# How might a minibinder hold a Variovorax universal stress protein?

The target is a universal stress protein from Variovorax, possibly just one domain of it.

Target sequence: MYHRILVPIDGSPTAERGLREAIRLAAEQKGKLRLLHVIDDFPMLMEMSTISSFDASLQKLREYGESVLAAGKAAAAQSEVEVDTILREVTRGRIADVVIEEAKNAACDLVVMGTHGRRGFSRLALGSDADLVVRGSPVPVLLVRQEPGA

The starting design is a 74-residue minibinder: SLEAILERIRRELAAIPGVEPIKIKGRVVQARLSRPFDSDLDDEIARRLKDYPGLKVNVRDDKLAVLKRRDDDQ

A model of the two together, with the target as the first chain:
């Protein structure tokens, strides 16, 4: 089955596990990957930060996102998988809404993502972004969790 | 000045039915929404704020944030 696969990544171990699975699938089926990093600065916008600390923090989030995408692109290239990257910022709703929108806009036929992001650490519950993506995705979602007991 | 720009933005938002500015913090005008954020509201906000470059508009639930970015961040 041919896949145009959307892979949300955030540098967490769970997201890296998801990326490895997506690379393996794309390599086997000669599929293409789109790596997506989403910046959610809404909590920072609602907190009472100074102007200069806000701008500096946002720039660091962008730099981090670019580094995550660059590392993921390099990993996919090592397996000769066709890959592109996109950095998005939340403007409406949540990270999950950006993931769903990007899956539609790029005509993806699969989303591969980790069960938790950078901020999630409960093994007993699905992360809120992953739950929302599963509920709203127009295409199949492959959820990849960190290894049991890891 | 930045303060004058932010105050003007606050007044423009206050003129939109269903948009109630709460406060200005740093470079952000925060408002509460009592109506759905749809394309009509999005277009109205864009129209009223068209003369202010470097704005980032964010909405989550019933909260609206309008950030005035620094001119050299463009």
């Amino acid at each position: 089955m041919y896949h145009r696969i959307l892979v949300p990544i955030d540098g967490s171990p769970t997201a890296e596990r998801g990326l490895r699975e997506a690379i393996r699938l794309a390599a086997e089926q000669k599929g293409k990957l789109r790596l997506l990093h989403v910046i959610d600065d809404f909590p920072m916008l609602m907190e009472m930060s100074t102007i200069s600390s806000f701008d500096a923090s946002l720039q660091k989030l962008r730099e981090y996102g670019e580094s995550v995408l660059a590392a993921g692109k390099a990993a996919a290239a090592q397996s000769e998988v066709e890959v592109d990257t996109i950095l998005r910022e939340v403007t409406r709703g949540r990270i999950a809404d950006v993931v769903i929108e990007e899956a539609k806009n790029a005509a993806c036929d699969l989303v591969v993502m980790g069960t938790h992001g950078r901020r999630g650490f409960s093994r007993l519950a699905l992360g809120s972004d992953a739950d929302l993506v599963v509920r709203g995705s127009p295409v199949p979602v492959l959820l990849v969790r960190q290894e049991p007991g890891a | 000045s930045l303060e004058a720009i932010l105050e003007r933005i606050r007044r423009e938002l206050a003129a939109i039915p269903g948009v109630e500015p709460i406060k200005i913090k740093g470079r952000v005008v925060q408002a509460r929404l009592s109506r759905p954020f749809d394309s009509d509201l999005d277009d109205e906000i864009a129209r009223r704020l068209k003369d202010y470059p470097g704005l980032k508009v964010n909405v989550r639930d019933d909260k609206l944030a309008v950030l005035k970015r620094r001119d050299d961040d463009q």

The site combines a largely hydrophobic stretch of the target, Phe42 to Phe54, with acidic Asp40 and Asp41 and a loop running from Glu89 to Arg94. All structures and binding effects here are computed, not measured in a laboratory.

Every replacement is in the binder. Each design is made from, and compared with, the reference: the best design so far.

## 1. p.Gly26Val

Loop residue Gly26 only grazes target Ser49 and Ile51. Is p.Gly26Val predicted to be good or bad for binding?

Good, by a large margin, and this design becomes the reference. Val26 packs against target Ser49, Thr50, Ile51 and Phe54, while binder Arg27 and Val28 also reach Phe54. The added side chain probably covers surface that glycine leaves bare.

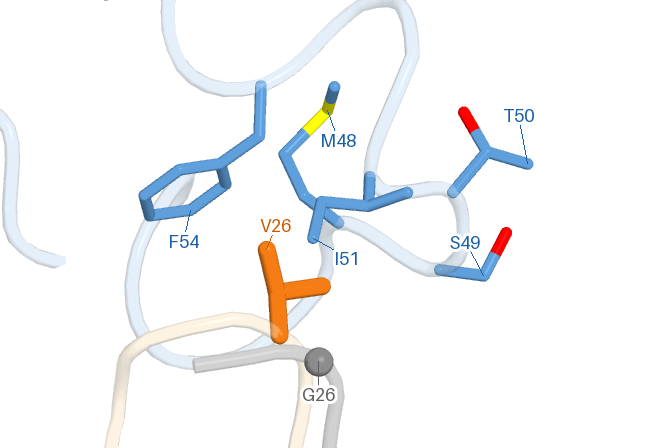
Position 26 in p.Gly26Val, with the old residue gray, the new one orange, and target Met48, Ser49, Thr50, Ile51 and Phe54 blue. Each close-up shows one of several predicted models, with close polar atoms joined by dashes; the text follows the consensus of the predictions, so the two can differ.

## 2. p.Leu67Ile

Leu67, in the fourth strand, rests on target Leu45 and Phe54. What happens to predicted affinity with p.Leu67Ile?

It falls, so the reference stays. Ile67 keeps Leu45 but loses Phe54. Isoleucine branches nearer the backbone, a shape that may not span both partners.

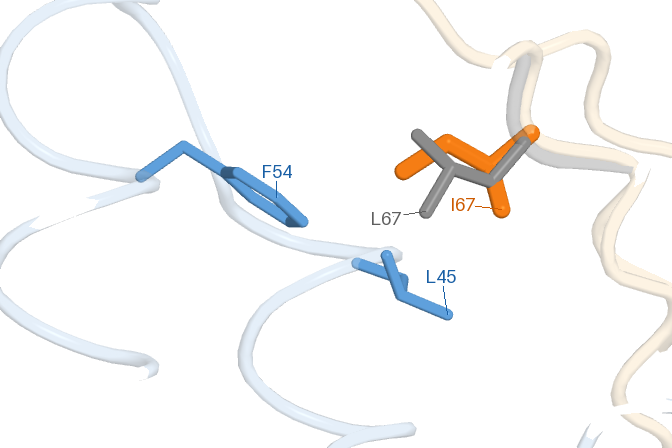
The p.Leu67Ile replacement beside target Leu45 and Phe54.

## 3. p.Glu3Arg/p.Gln30Lys/p.Asp71Ser

Helical Glu3 and loop residue Asp71 have no stable target contact. Gln30, in the second strand, touches target Met46 and hydrogen-bonds to its backbone. Would you expect p.Glu3Arg/p.Gln30Lys/p.Asp71Ser to help engagement?

No, it is predicted to hinder it, and is dropped. Lys30 makes the same contacts and the other two still make none, so contacts neither explain the decline nor single out a replacement.

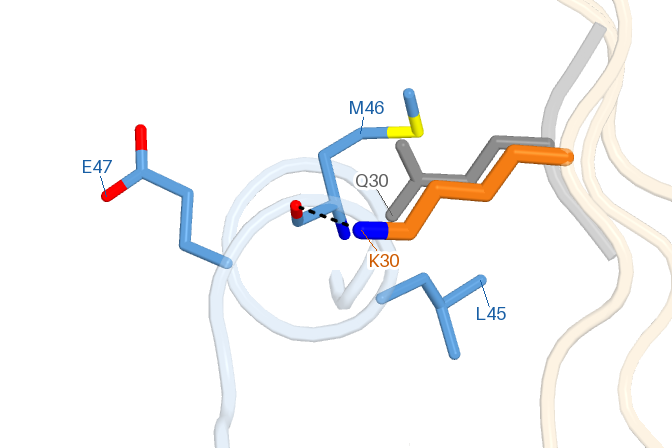
The p.Gln30Lys replacement beside target Leu45, Met46 and Glu47.

## 4. p.Val28Ala

Val28, in the second strand, lies against target Leu45 and Phe54. Can I order p.Val28Ala without worrying about losing binding?

No, predicted binding drops sharply. Ala28 has no lasting contact, and binder Val26 and Arg27 also lose Phe54. Valine's two extra methyl groups appear to support this hydrophobic cluster, and it stays.

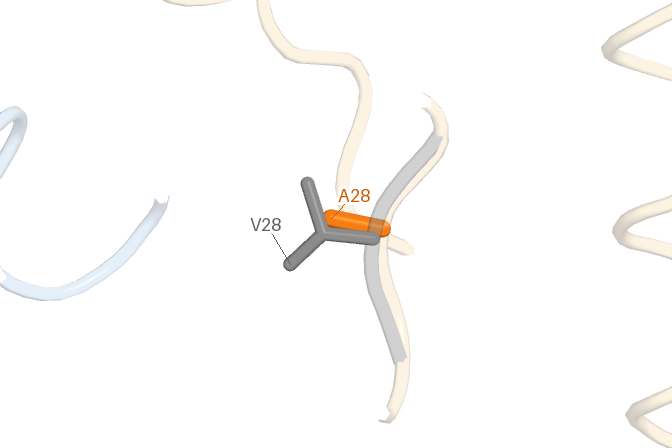
The p.Val28Ala replacement, with no target residue near enough to draw.

## 5. p.Asp42Phe/p.Lys56Leu/p.Arg60Pro

The binder's helical Asp42 forms a salt bridge with target Arg92. In the third strand, Lys56 pairs with target Asp41 and Glu89, and Arg60 with Asp40. What verdict describes the predicted effect of p.Asp42Phe/p.Lys56Leu/p.Arg60Pro?

Decline. It is severe, with no reliable bound arrangement, so the design is discarded. Removing three charges and putting proline in a strand could all contribute, but their effects cannot be separated.

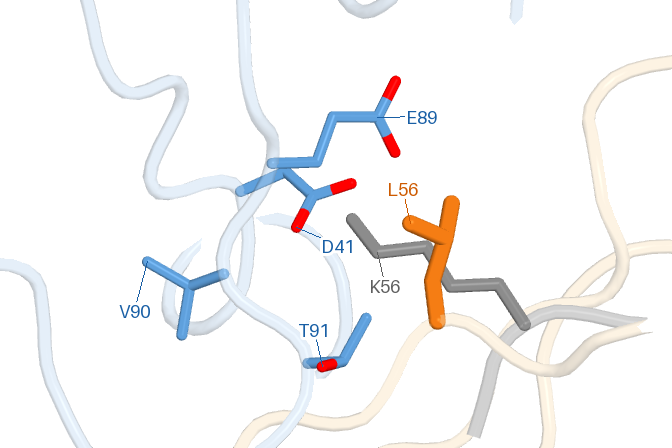
The p.Lys56Leu replacement, overlaid on the reference pose near target Asp41, Glu89, Val90 and Thr91.

## 6. p.Lys56Gln

Besides its two salt bridges, Lys56 touches target Thr91 and hydrogen-bonds to the Val90 backbone. Is p.Lys56Gln good or bad for modelled binding?

Very bad, so lysine stays. Gln56 hydrogen-bonds to Asp41 and still touches Thr91, but both salt bridges and the backbone bond disappear. A neutral amide seems a poor substitute for positive charge between two acids.

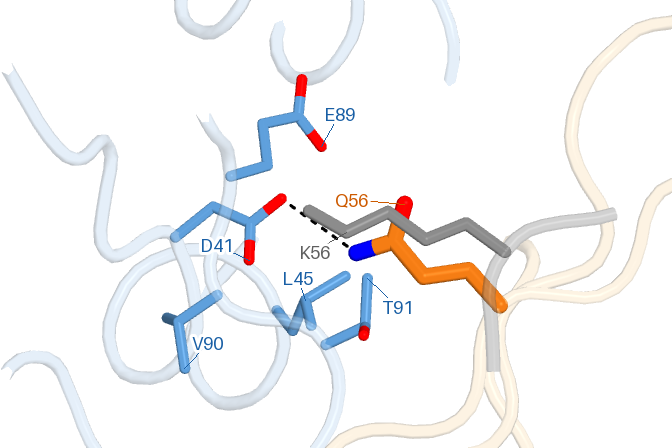
The p.Lys56Gln replacement among target Asp41, Leu45, Glu89, Val90 and Thr91.

## 7. p.Asn58Tyr

Asn58, in the third strand, touches target Phe42 and Leu45 and hydrogen-bonds to the Val90 backbone. How does computed affinity respond to p.Asn58Tyr?

It holds roughly steady, and the reference is unchanged. Tyr58 packs more widely and hydrogen-bonds to target Asp41 and Glu89, but the Val90 bond goes and binder Lys56 loses its Asp41 salt bridge. Gains and losses may cancel.

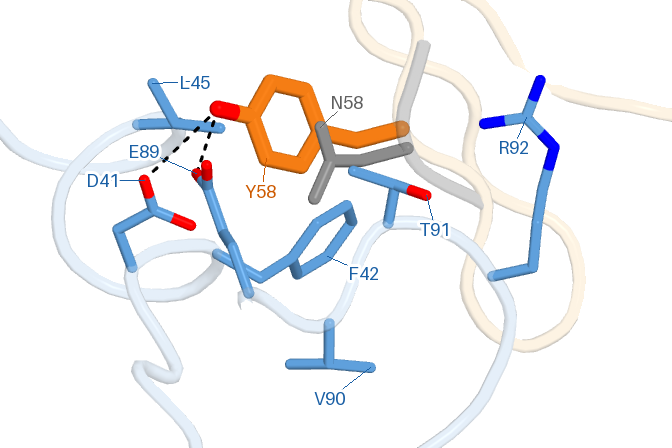
The p.Asn58Tyr replacement among target Asp41, Phe42, Leu45, Glu89 and Thr91.

## 8. p.Asp61Trp

Loop residue Asp61 forms a salt bridge with target Arg94. Should p.Asp61Trp help the binder engage?

No, it is predicted to hinder engagement badly and is rejected. No trustworthy complex emerges. Tryptophan removes the charge pairing and may be too bulky for this loop.

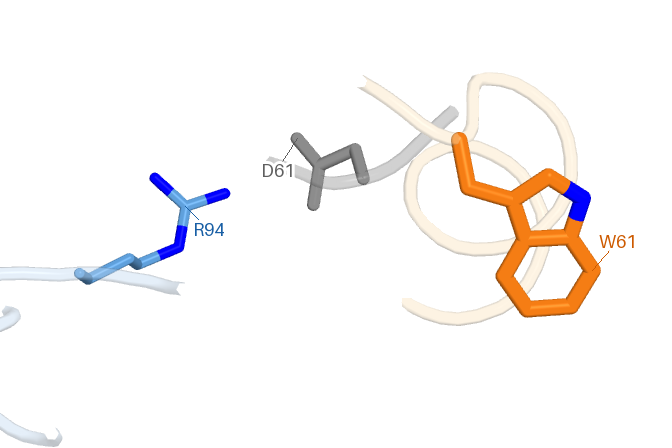
The p.Asp61Trp replacement, overlaid on the reference pose near target Arg94.

## 9. p.Arg60Ile

Arg60 pairs with target Asp40, touches Phe42, hydrogen-bonds to the Gly93 backbone and lies against similarly charged Arg94. Can I order p.Arg60Ile and expect to keep binding?

No, predicted binding falls steeply, and the reference stands. The binder finds no dependable placement. A branched hydrophobic side chain may fit poorly in these largely polar surroundings.

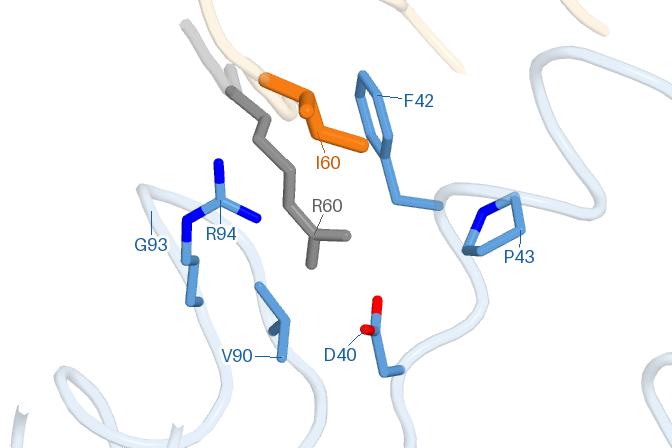
The p.Arg60Ile replacement, overlaid on the reference pose near target Asp40, Phe42, Gly93 and Arg94.

## 10. p.Lys63Pro

Lys63, in the fourth strand, leans on target Phe42 and Met46. What does p.Lys63Pro do to predicted binding?

Decline. The loss is large, leaving no convincing complex, and the design is set aside. Proline lacks a backbone hydrogen-bond donor and probably distorts the strand.

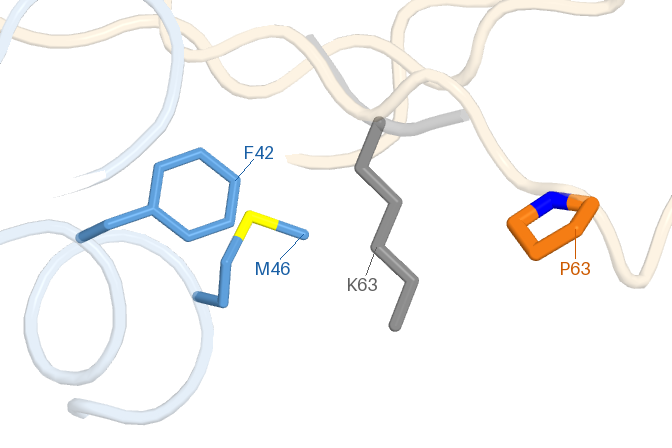
The p.Lys63Pro replacement, overlaid on the reference pose near target Phe42 and Met46.

## 11. p.Lys56Arg

Lys56 bridges target Asp41 and Glu89. Is the prediction for p.Lys56Arg good or bad?

Neither, so lysine remains. Arg56 preserves both salt bridges, though not the bond to target Val90. Set beside the glutamine result, this suggests that charge matters more here than exact shape.

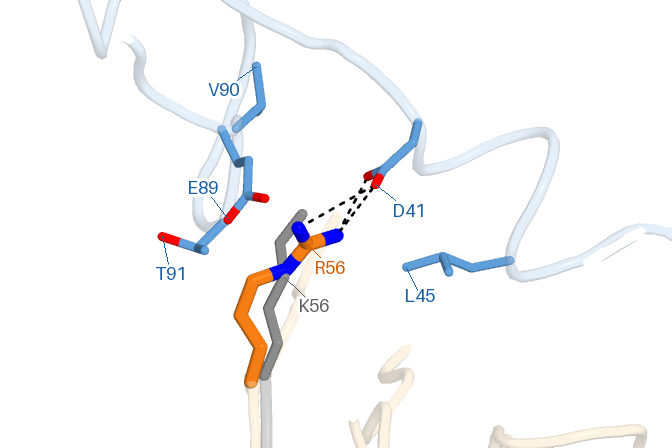
The p.Lys56Arg replacement among target Asp41, Leu45, Glu89, Val90 and Thr91.

## 12. p.Arg60Asn

Arg60 touches target Phe42 and sits between attractive Asp40 and repulsive Arg94. What happens to expected affinity with p.Arg60Asn?

It rises, making this the new reference. Asn60 keeps only the Phe42 contact. Binder Val26 trades target Ile51 and Phe54 for Met48, which Val28 also reaches. Relieving the repulsion with Arg94 may outweigh the lost salt bridge, while asparagine, unlike isoleucine, keeps the position polar.

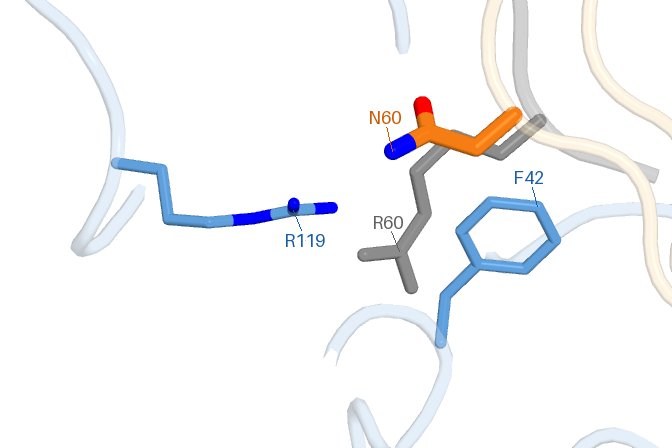
The p.Arg60Asn replacement with target Phe42 and Arg119.

## 13. p.Gln30Lys

Gln30 still packs against target Met46 and bonds to its backbone. Would you expect p.Gln30Lys alone to help engagement?

No, modelled engagement suffers greatly, with no credible pose, and glutamine stays. A neutral amide may suit this spot better than a charge. Lys30 could therefore account for design 3's decline, although the reference has since changed.

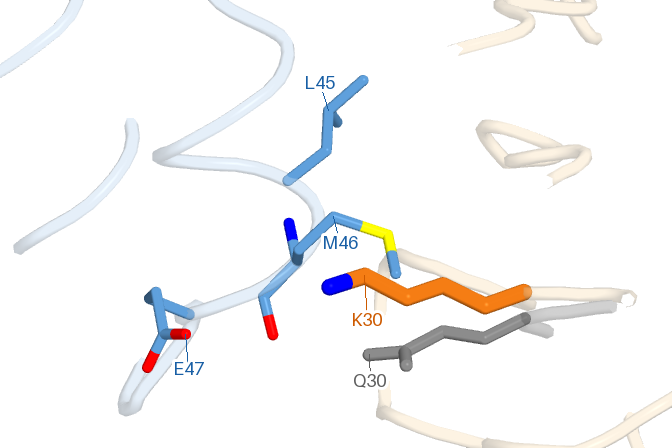
The p.Gln30Lys replacement, overlaid on the reference pose near target Leu45, Met46 and Glu47.

## 14. p.Arg27Ser/p.Ala46Trp/p.Lys63Met

The binder's loop residue Arg27 touches target Ile51, its helical Ala46 brushes Arg92, and its Lys63 meets Phe42 and Met46. Can I safely order p.Arg27Ser/p.Ala46Trp/p.Lys63Met?

Yes, predicted binding stays about level, though the design is not carried forward. Trp46 packs against target Arg92, Ser27 only skims Met48 and Ile51, and Met63 keeps just Phe42. Opposing effects could be hidden in the combination.

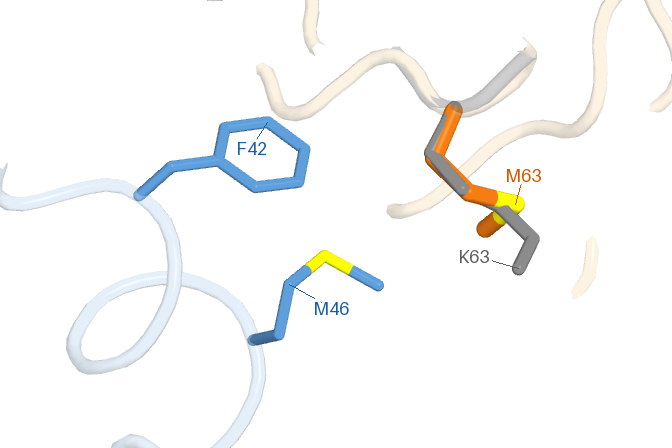
The p.Lys63Met replacement beside target Phe42 and Met46.

## 15. p.Glu3Arg/p.Asn60Lys/p.Lys63Gln

Glu3 has no steady partner, Asn60 touches target Phe42, and Lys63 touches Phe42 and Met46. Which word sums up the prediction for p.Glu3Arg/p.Asn60Lys/p.Lys63Gln?

Improvement. This becomes the reference. Arg3 still has no partner, Gln63 keeps Phe42, and Lys60 touches Phe42 and pairs with Asp40. Binder Asp43 and Val57 gain a salt bridge and a backbone bond, respectively, with target Arg92. Lysine may recover the Asp40 attraction without crowding Arg94, but no replacement is tested alone.

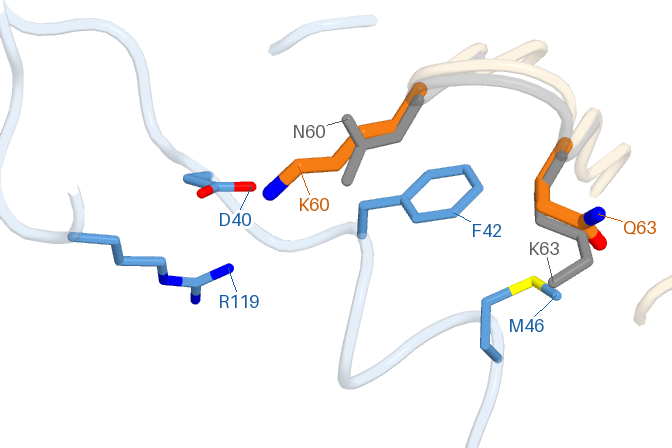
The p.Asn60Lys and p.Lys63Gln replacements with target Asp40, Phe42, Met46 and Arg119.

## 16. p.Ala46Pro

The binder's Ala46, in its second helix, hardly reaches target Arg92. Is p.Ala46Pro good or bad for predicted binding?

Very bad, and the reference holds. No well-defined complex forms. Since the contact is marginal and design 14 accommodates tryptophan, proline probably acts by disrupting the helix.

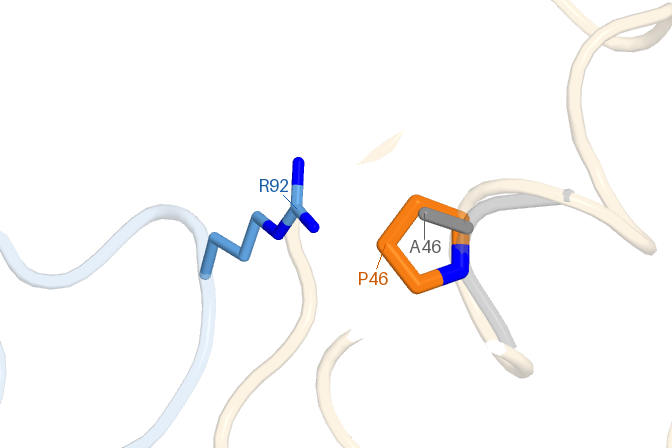
The p.Ala46Pro replacement, overlaid on the reference pose near target Arg92.

## Which design is best overall?

Design 15 is predicted to bind far better than the start, with a confidently modelled interface. Relative to the start, it carries p.Glu3Arg/p.Gly26Val/p.Arg60Lys/p.Lys63Gln.

Final sequence: SLRAILERIRRELAAIPGVEPIKIKVRVVQARLSRPFDSDLDDEIARRLKDYPGLKVNVKDDQLAVLKRRDDDQ

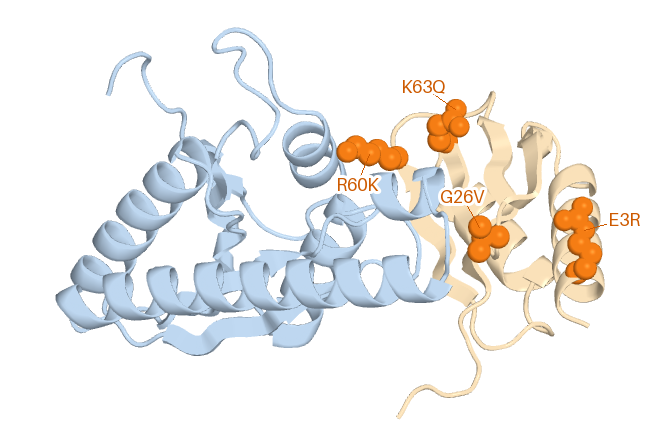
The final complex, with the target pale blue, the binder pale orange and side chains that differ from the start as orange spheres.

## What does this target want from a binder?

The predictions favor hydrophobic cover from binder Val26 and Val28 around target Met48, and from Leu67 across Leu45 and Phe54. Neutral Gln30 suits the target's Met46 backbone.

They also favor lysine or arginine at binder position 56, facing target Asp41 and Glu89, and a polar residue at 60, either asparagine or, in the best combination, lysine. In the final model, binder Asp42 and Asp43 pair with target Arg92, while Val57 and Val59 make backbone hydrogen bonds along Thr91 to Gly93. Binder positions 58 and 63, against target Phe42, appear more forgiving.

The predictions argue against shrinking binder Val28, neutralizing Lys56, or placing lysine at 30, isoleucine at 60 or 67, tryptophan at 61, or proline within the interface helix and strands.